The target was the Co2+/Mg2+ efflux protein ApaG from a Gammaproteobacteria bacterium.

Target sequence: MEASEFIKIDVTTSYIREQSDPVCGRYVFSYSIKIRNDGDERVRLLRRYWHIRDEIGKIQEVNGDGVVGQKPVILPKQTFEYTSAAIISTETGTMRGNYEMEYLSGEKFIAPVDPFLLAIPHVTH

Starting nanobody, numbered sequentially along the chain: EVQLVESGGGLVQPGGSLRLSCAASGFTFVLYFDSWVRQAPGKGLEWVSYIMDMIDTNNYADSVKGRFTISRDNSKNTLYLQMNSLRAEDTASYYCARFPIVQDDFIVWGQGTLVTVSS

In silico complex, binder last:
């Protein structure tokens, strides 16, 4: 099947209250990502893409080399984990995106990240 | 003008300690993280550590975990790397770098400071 089916991605988010300022429309969220290589070949993470949408339809797009300044090699059965942040203008929003990956051979593929929620804990009323 | 200036390198014996500093000026990034990267003579770049103080997050390369500590003094806009229990393998030029998170603008690098671990 497609190479991306062997790359399993788990995301956990948190609202960062002390870095946020709701009066000024600044809502900061951390996201922690675990990338597991269930395949039998090592892969290297080359680039990231994020599509971030807030409640009112404002969109931010991020295209960048690596993650947190790294282009990690992920061996078979290994998990790479990192945490980063996003800022949105509303109490909730969504993120989705992908990683561009590379086999040792130089062959490239896209590993998609399913949409996930950014939400302030108190909005559940 | 944006600038990163490293200091604190030098010659130290194995088992010794050094503290590197990286003074930042002229930056307008809203959300960023800071990193230390090293280059041993004749080798490629090796990531050492990063800090994203705004979300209380940092991490280290396995080769330095437990020996090195990254920190920031935001009042001085200065990044630090405390290096303890130094080994010959830690000999390298050490660079600080600042990465914008929201935009893939440009990465700013310092000029480097040399650390030599030798008896």
């Amino acid at each position: 099947m497609e190479a991306s089916e062997f790359i399993k991605i788990d995301v956990t988010t948190s609202y960062i209250r002390e870095q946020s300022d709701p009066v000024c429309g600044r809502y900061v969220f951390s996201y922690s990502i675990k990338i597991r290589n269930d395949g039998d070949e090592r892969v290297r993470l080359l680039r990231r893409y994020w599509h971030i949408r807030d409640e009112i339809g404002k969109i931010q797009e991020v295209n960048g080399d690596g993650v947190v300044g790294q282009k990690p090699v992920i061996l078979p059965k290994q998990t790479f984990e990192y945490t980063s942040a996003a800022i949105i203008s509303t109490e909730t929003g969504t993120m989705r995106g992908n990683y561009e990956m590379e086999y040792l051979s130089g062959e490239k593929f896209i590993a998609p990240v399913d949409p996930f929620l950014l939400a302030i804990p108190h909005v559940t009323h | 003008e944006v600038q990163l200036v490293e200091s604190g390198g030098g010659l130290v014996q194995p088992g010794g300690s050094l503290r590197l500093s990286c003074a930042a000026s002229g930056f307008t990034f809203v959300l960023y993280f800071d990193s230390w990267v090293r280059q041993a003579p004749g080798k490629g770049l090796e990531w050492v550590s990063y800090i994203m103080d705004m979300i209380d997050t940092n991490n280290y390369a396995d080769s330095v975990k437990g020996r090195f500590t990254i920190s920031r003094d935001n009042s001085k806009n200065t990044l630090y790397l405390q290096m303890n229990s130094l080994r010959a393998e830690d000999t390298a030029s050490y660079y600080c770098a600042r990465f914008p998170i929201v935009q893939d603008d440009f990465i700013v690098w310092g000029q480097g400071t040399l650390v030599t671990v030798s008896s």

All structures and binding effects here were computed, so they are predictions rather than laboratory results.

The first candidate combined Y50R and T57I in the nanobody's CDR2 and ranked worse than the starting design. Y50 had rested against the target's V68, while T57 had only grazed its T83. The model could not place the mutant with confidence, and the starting design remained the reference.

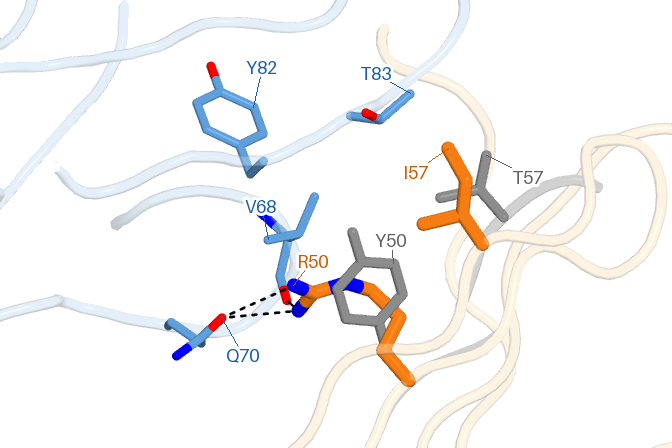
Y50R and T57I near the target's V68, Q70, Y82 and T83, with old side chains in gray, new ones in orange and target residues in blue. In every panel, a dashed line is a polar contact in that particular model; some don't hold up in repeat predictions, and the text doesn't count them.

I101L, in CDR3, left the ranking about the same and was not kept. Isoleucine had brushed the target's R48, V62, S84 and A85, and leucine still brushed S84 and A85. Such loose contact probably made the branching of the side chain unimportant.

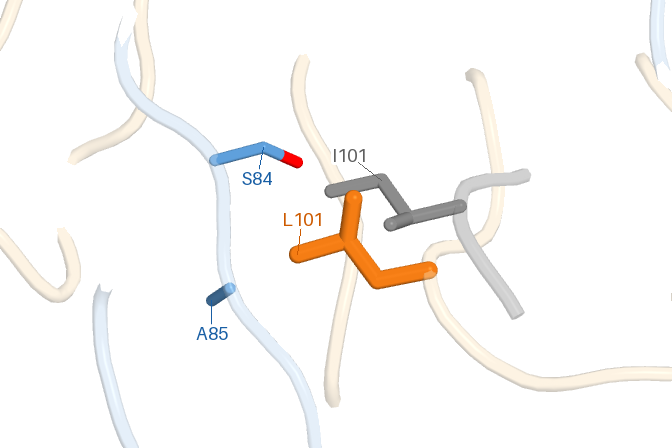
I101L beside the target's S84 and A85.

The CDR2 mutation I55T was disfavored by the calculation. Isoleucine had nestled among the target's I16, S30, S84 and A85, whereas the threonine variant had no reliable binding mode. A smaller, more polar side chain may have filled this patch poorly.

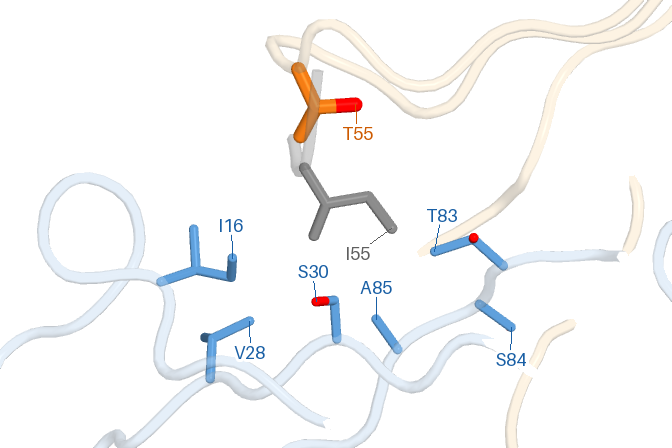
I55T laid onto the earlier design's pose, with the target's I16, V28, S30, T83, S84 and A85.

F33Y in CDR1, together with F99T in CDR3, was predicted to strengthen binding. Both phenylalanines had leaned on the target's G69, and F33 on V68 too. Tyrosine kept the V68 contact and hydrogen-bonded to the G69 backbone, plausibly through its added hydroxyl, while T99 made no lasting contact. The pair became the reference, with their separate contributions unknown.

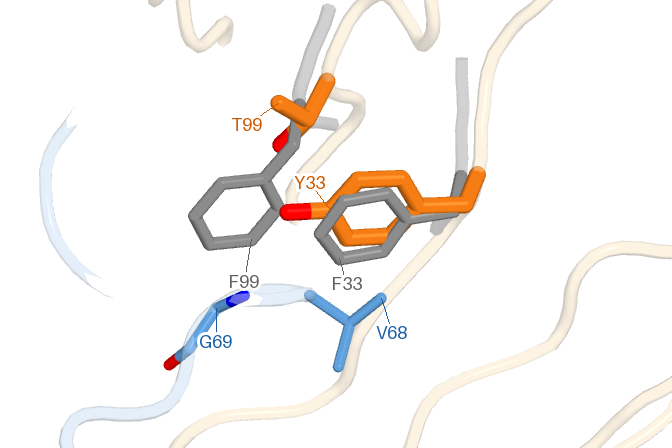
F33Y and F99T near the target's V68 and G69.

Y33Q with the CDR3 mutation D105K ranked far worse, and the predicted complex was uncertain. Y33 had engaged the target's V68 and G69, while D105 had no steady partner. Losing the ring seemed the likelier cause, although the charge reversal could also have mattered.

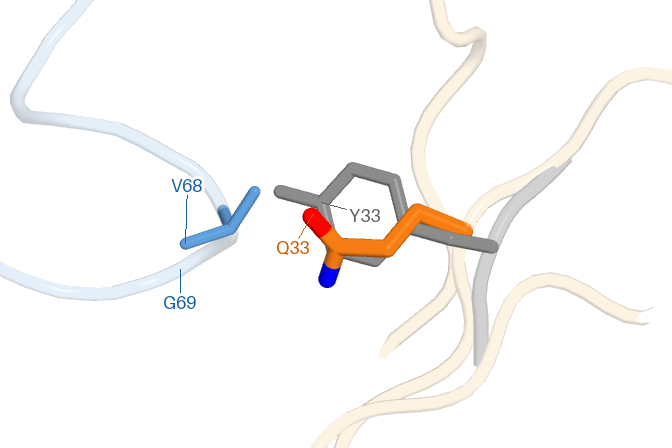
Y33Q beside the target's V68 and G69.

F29D in CDR1 and V102Q in CDR3 together outperformed the reference in silico and were carried forward. Position 29 had no stable hold on the target before or after. Valine at 102 had only skimmed the target's Q60, V62 and I87, but glutamine packed against I52, A86 and I87 and hydrogen-bonded to Q60 and the I87 backbone. Its longer reach and amide tip offered a reasonable explanation, though F29D may have contributed.

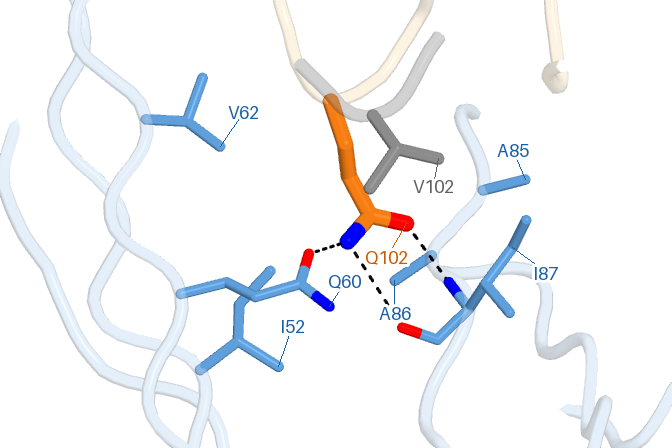
V102Q among the target's I52, Q60, V62, A85, A86 and I87.

Pairing M54L in CDR2 with I101L made no clear difference to the score. L54 added the target's V28 and I87 to methionine's contact with Q19, and the binder's D104 gained a hydrogen bond to the target's N63 backbone. Meanwhile, position 101 loosened its grip on A85. The changes may have offset each other, and neither was kept.

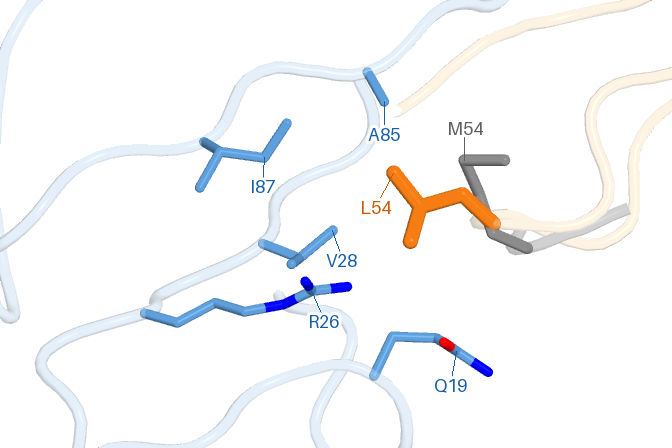
M54L near the target's Q19, R26, V28, A85 and I87.

T99W was inferior by the score. Tryptophan reached the target's G69, which threonine had not, and the binder's D104 bonded to the N63 backbone. However, the binder's Y50 lost a hydrogen bond to the target's T83 backbone, and T57 lost its packing on that residue. The bulky ring may have nudged CDR2 out of position.

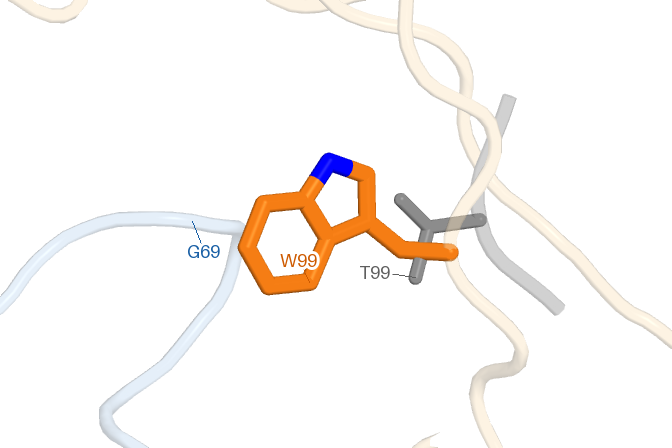
T99W beside the target's G69.

The calculation strongly disfavored Y33P with Y50F and gave no dependable pose. Both tyrosines had lain against the target's V68, with Y33 bonding to the backbone of G69 and Y50 to that of T83. Neither replacement has a side chain that can hydrogen-bond, and proline may also have distorted CDR1.

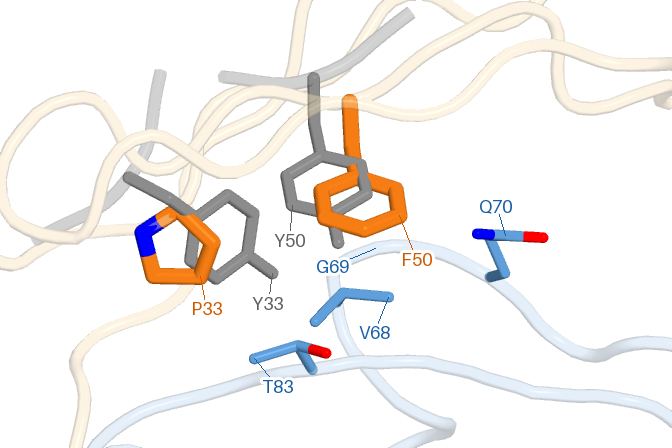
Y50F and Y33P near the target's V68, G69, Q70 and T83.

M52Y and T57K, both in CDR2, underperformed in silico. Y52 kept methionine's packing on the target's S84 and added hydrogen bonds to S84 and the A85 backbone. K57 still met T83, and the binder's I101 reached I87. But the binder's Y50 lost its T83 bond and I55 slipped off I16 and S30, suggesting that the larger side chains gained contacts at their neighbors' expense.

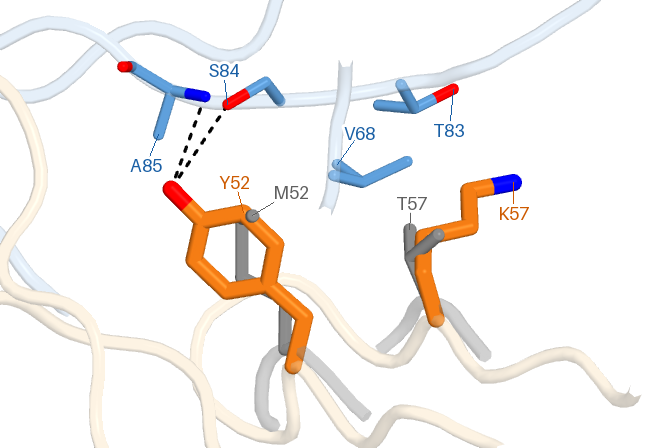
M52Y and T57K near the target's V68, T83, S84 and A85.

In CDR3, I101T with D105I was predicted to weaken binding. Position 101 traded packing on the target's A85 for a hydrogen bond to its backbone, and position 105 lost a faint contact with N63. The new bond may not have repaid the loss of hydrophobic contact, or the missing aspartate may have been the greater cost.

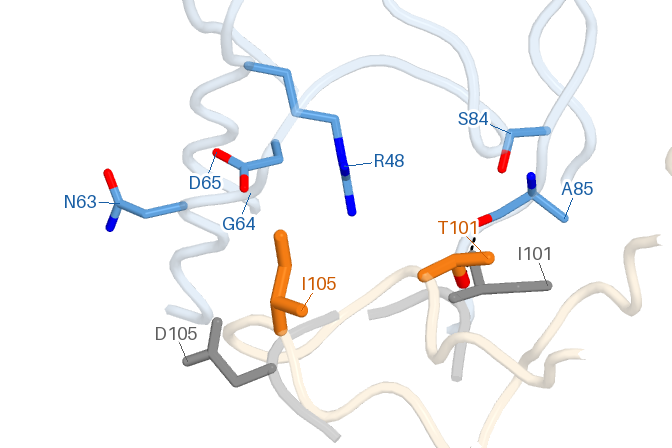
I101T and D105I near the target's R48, N63, G64, D65, S84 and A85.

I55Y with the CDR3 mutation D104E ranked far worse. Unlike the unengaged aspartate, E104 packed against the target's R48 and formed a salt bridge with it. Y55 kept I16 and S30 but lost S84 and A85, while the binder's T57 left T83 and Q102 left its packing on I52 and I87. Tyrosine was perhaps too large for a site that suited isoleucine.

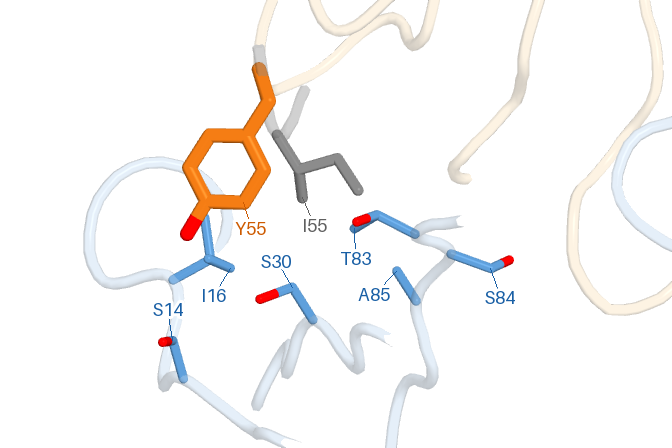
I55Y among the target's S14, I16, S30, T83, S84 and A85.

Y50K plus D104Y was far inferior by the score, with no trustworthy placement on the target. D104 had held no steady contact, so suspicion fell mainly on losing Y50's grip on the target's V68 and T83, though the pairing left this unresolved.

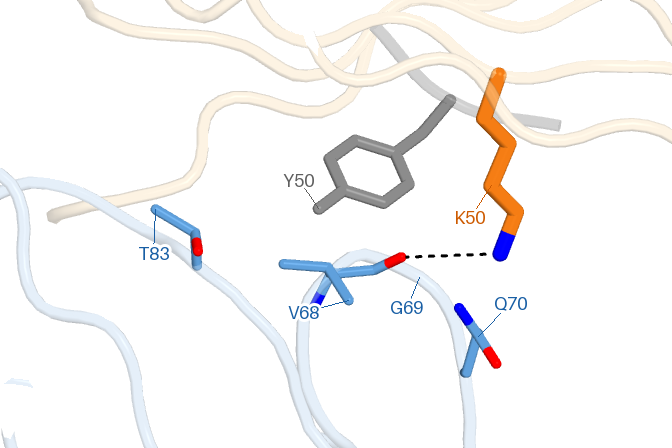
Y50K near the target's V68, G69, Q70 and T83.

On its own, Y33K was predicted to weaken binding greatly, and the model settled on no convincing complex. This isolated the importance of position 33. A flexible, positively charged lysine apparently could not replace a tyrosine that covered the target's V68 and bonded to the G69 backbone.

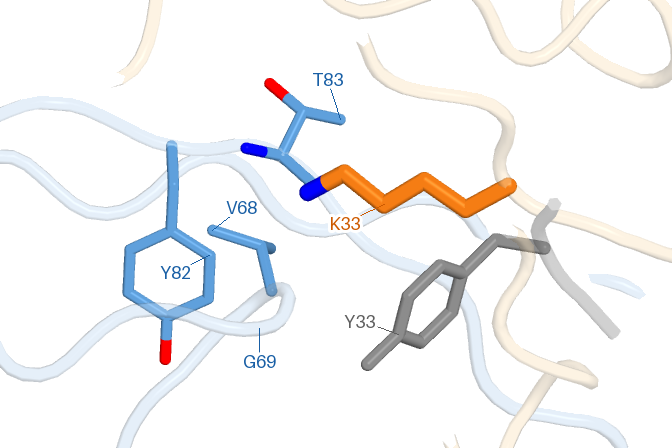
Y33K near the target's V68, G69, Y82 and T83.

Y33E with Y50R ranked worse. Both new residues still touched the target's V68 and preserved the respective backbone bonds to G69 and T83. The binder's D104 and D105 even gained bonds to the N63 backbone, and D105 met G64, although T57 lost T83. The contacts did not fully explain the drop, but charged side chains may have been costlier to bury against valine than aromatic rings.

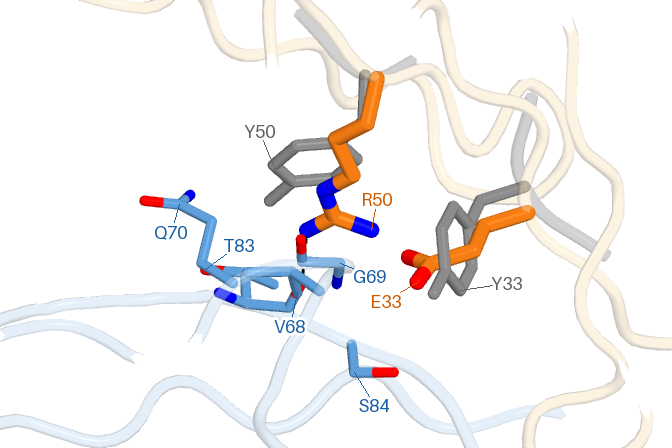
Y50R and Y33E near the target's V68, G69, Q70, T83 and S84.

I101L combined with D104A was disfavored. Leucine maintained the packing on the target's A85, alanine only brushed R48, V62, N63 and G64, and the binder's T57 lost T83. Since I101L had been neutral earlier, D104A was the likelier cause, despite the aspartate's lack of a steady partner.

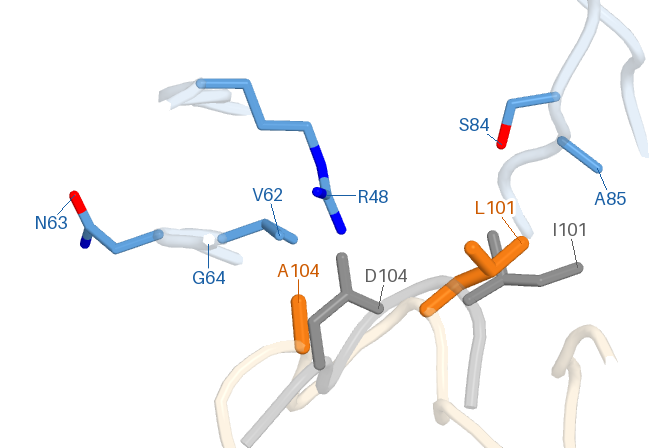
I101L and D104A near the target's R48, V62, N63, G64, S84 and A85.

L31E, in CDR1, outperformed the reference in silico by a wide margin and replaced it. Glutamate retained leucine's packing on the target's I87 and added a salt bridge to R26. Elsewhere on the binder, framework residue W47 reached G69, and M54 reached V28 and I87. Glutamate seemed well matched to this spot, with a carbon stem for the isoleucine and a negative tip for the arginine.

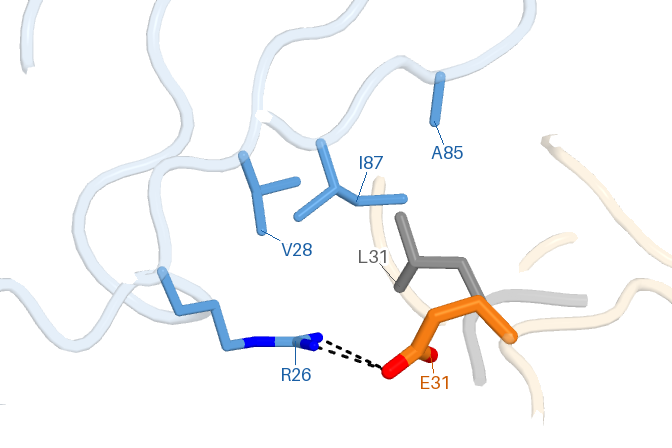
L31E beside the target's R26, V28, A85 and I87.

Q102V with its CDR3 neighbor Q103R ranked far worse. Valine gave up glutamine's packing and hydrogen bonds, merely grazing the target's V62. Position 103 went from skimming R48 and V62 to skimming only R48, now with a like charge. The binder's D104 took over a salt bridge to R48 from D105 but lost its N63 bond, and M52 lost A85. This supported a role for Q102, although charge repulsion may have added to the penalty.

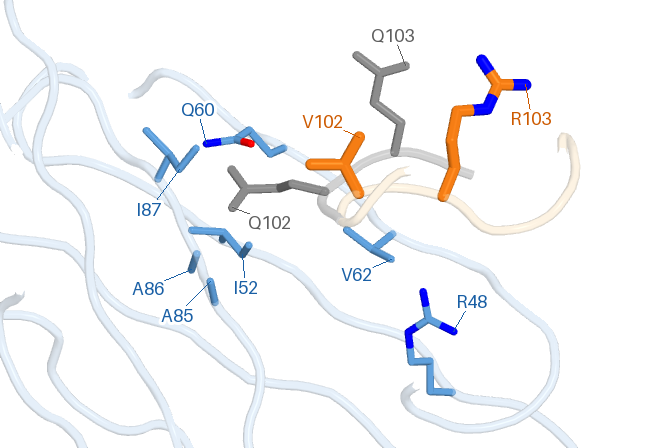
Q102V and Q103R near the target's R48, I52, Q60, V62, A85, A86 and I87.

The best design overall carried F29D, L31E, F33Y, F99T and V102Q. It ranked far better than the start and had a confidently predicted interface.

Final sequence: EVQLVESGGGLVQPGGSLRLSCAASGFTDVEYYDSWVRQAPGKGLEWVSYIMDMIDTNNYADSVKGRFTISRDNSKNTLYLQMNSLRAEDTASYYCARTPIQQDDFIVWGQGTLVTVSS

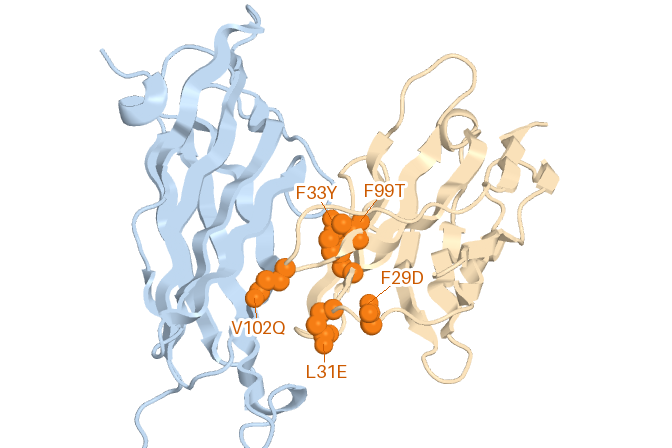
The final complex, with the target in pale blue, the binder in pale orange and side chains that differ from the start as orange spheres.

Against ApaG, the predictions favored a binder that combined snug packing with hydrogen bonds to exposed backbone. Tyrosines at binder positions 33 and 50 covered the target's V68 and bonded to G69 and T83. Along the target's strand from T83 to I87, medium-sized, mostly hydrophobic side chains fitted well: M52, I55, T57, methionine or leucine at 54, and isoleucine or leucine at 101.

The predictions also favored polar groups with partners in reach. The binder's E31, opposite the target's R26, gave the clearest single gain, and Q102 spanned Q60 and I87. Aspartates at 104 and 105 lay by the target's N63, with D105 also pairing with R48, despite sitting near the like-charged D65.

The calculations argued against replacing either tyrosine, making position 55 smaller and polar or much larger, and putting bulky rings at 52 or 99, though several of these changes were tested only in pairs. A new hydrogen bond or salt bridge generally did not improve the ranking when established contacts were lost along the way.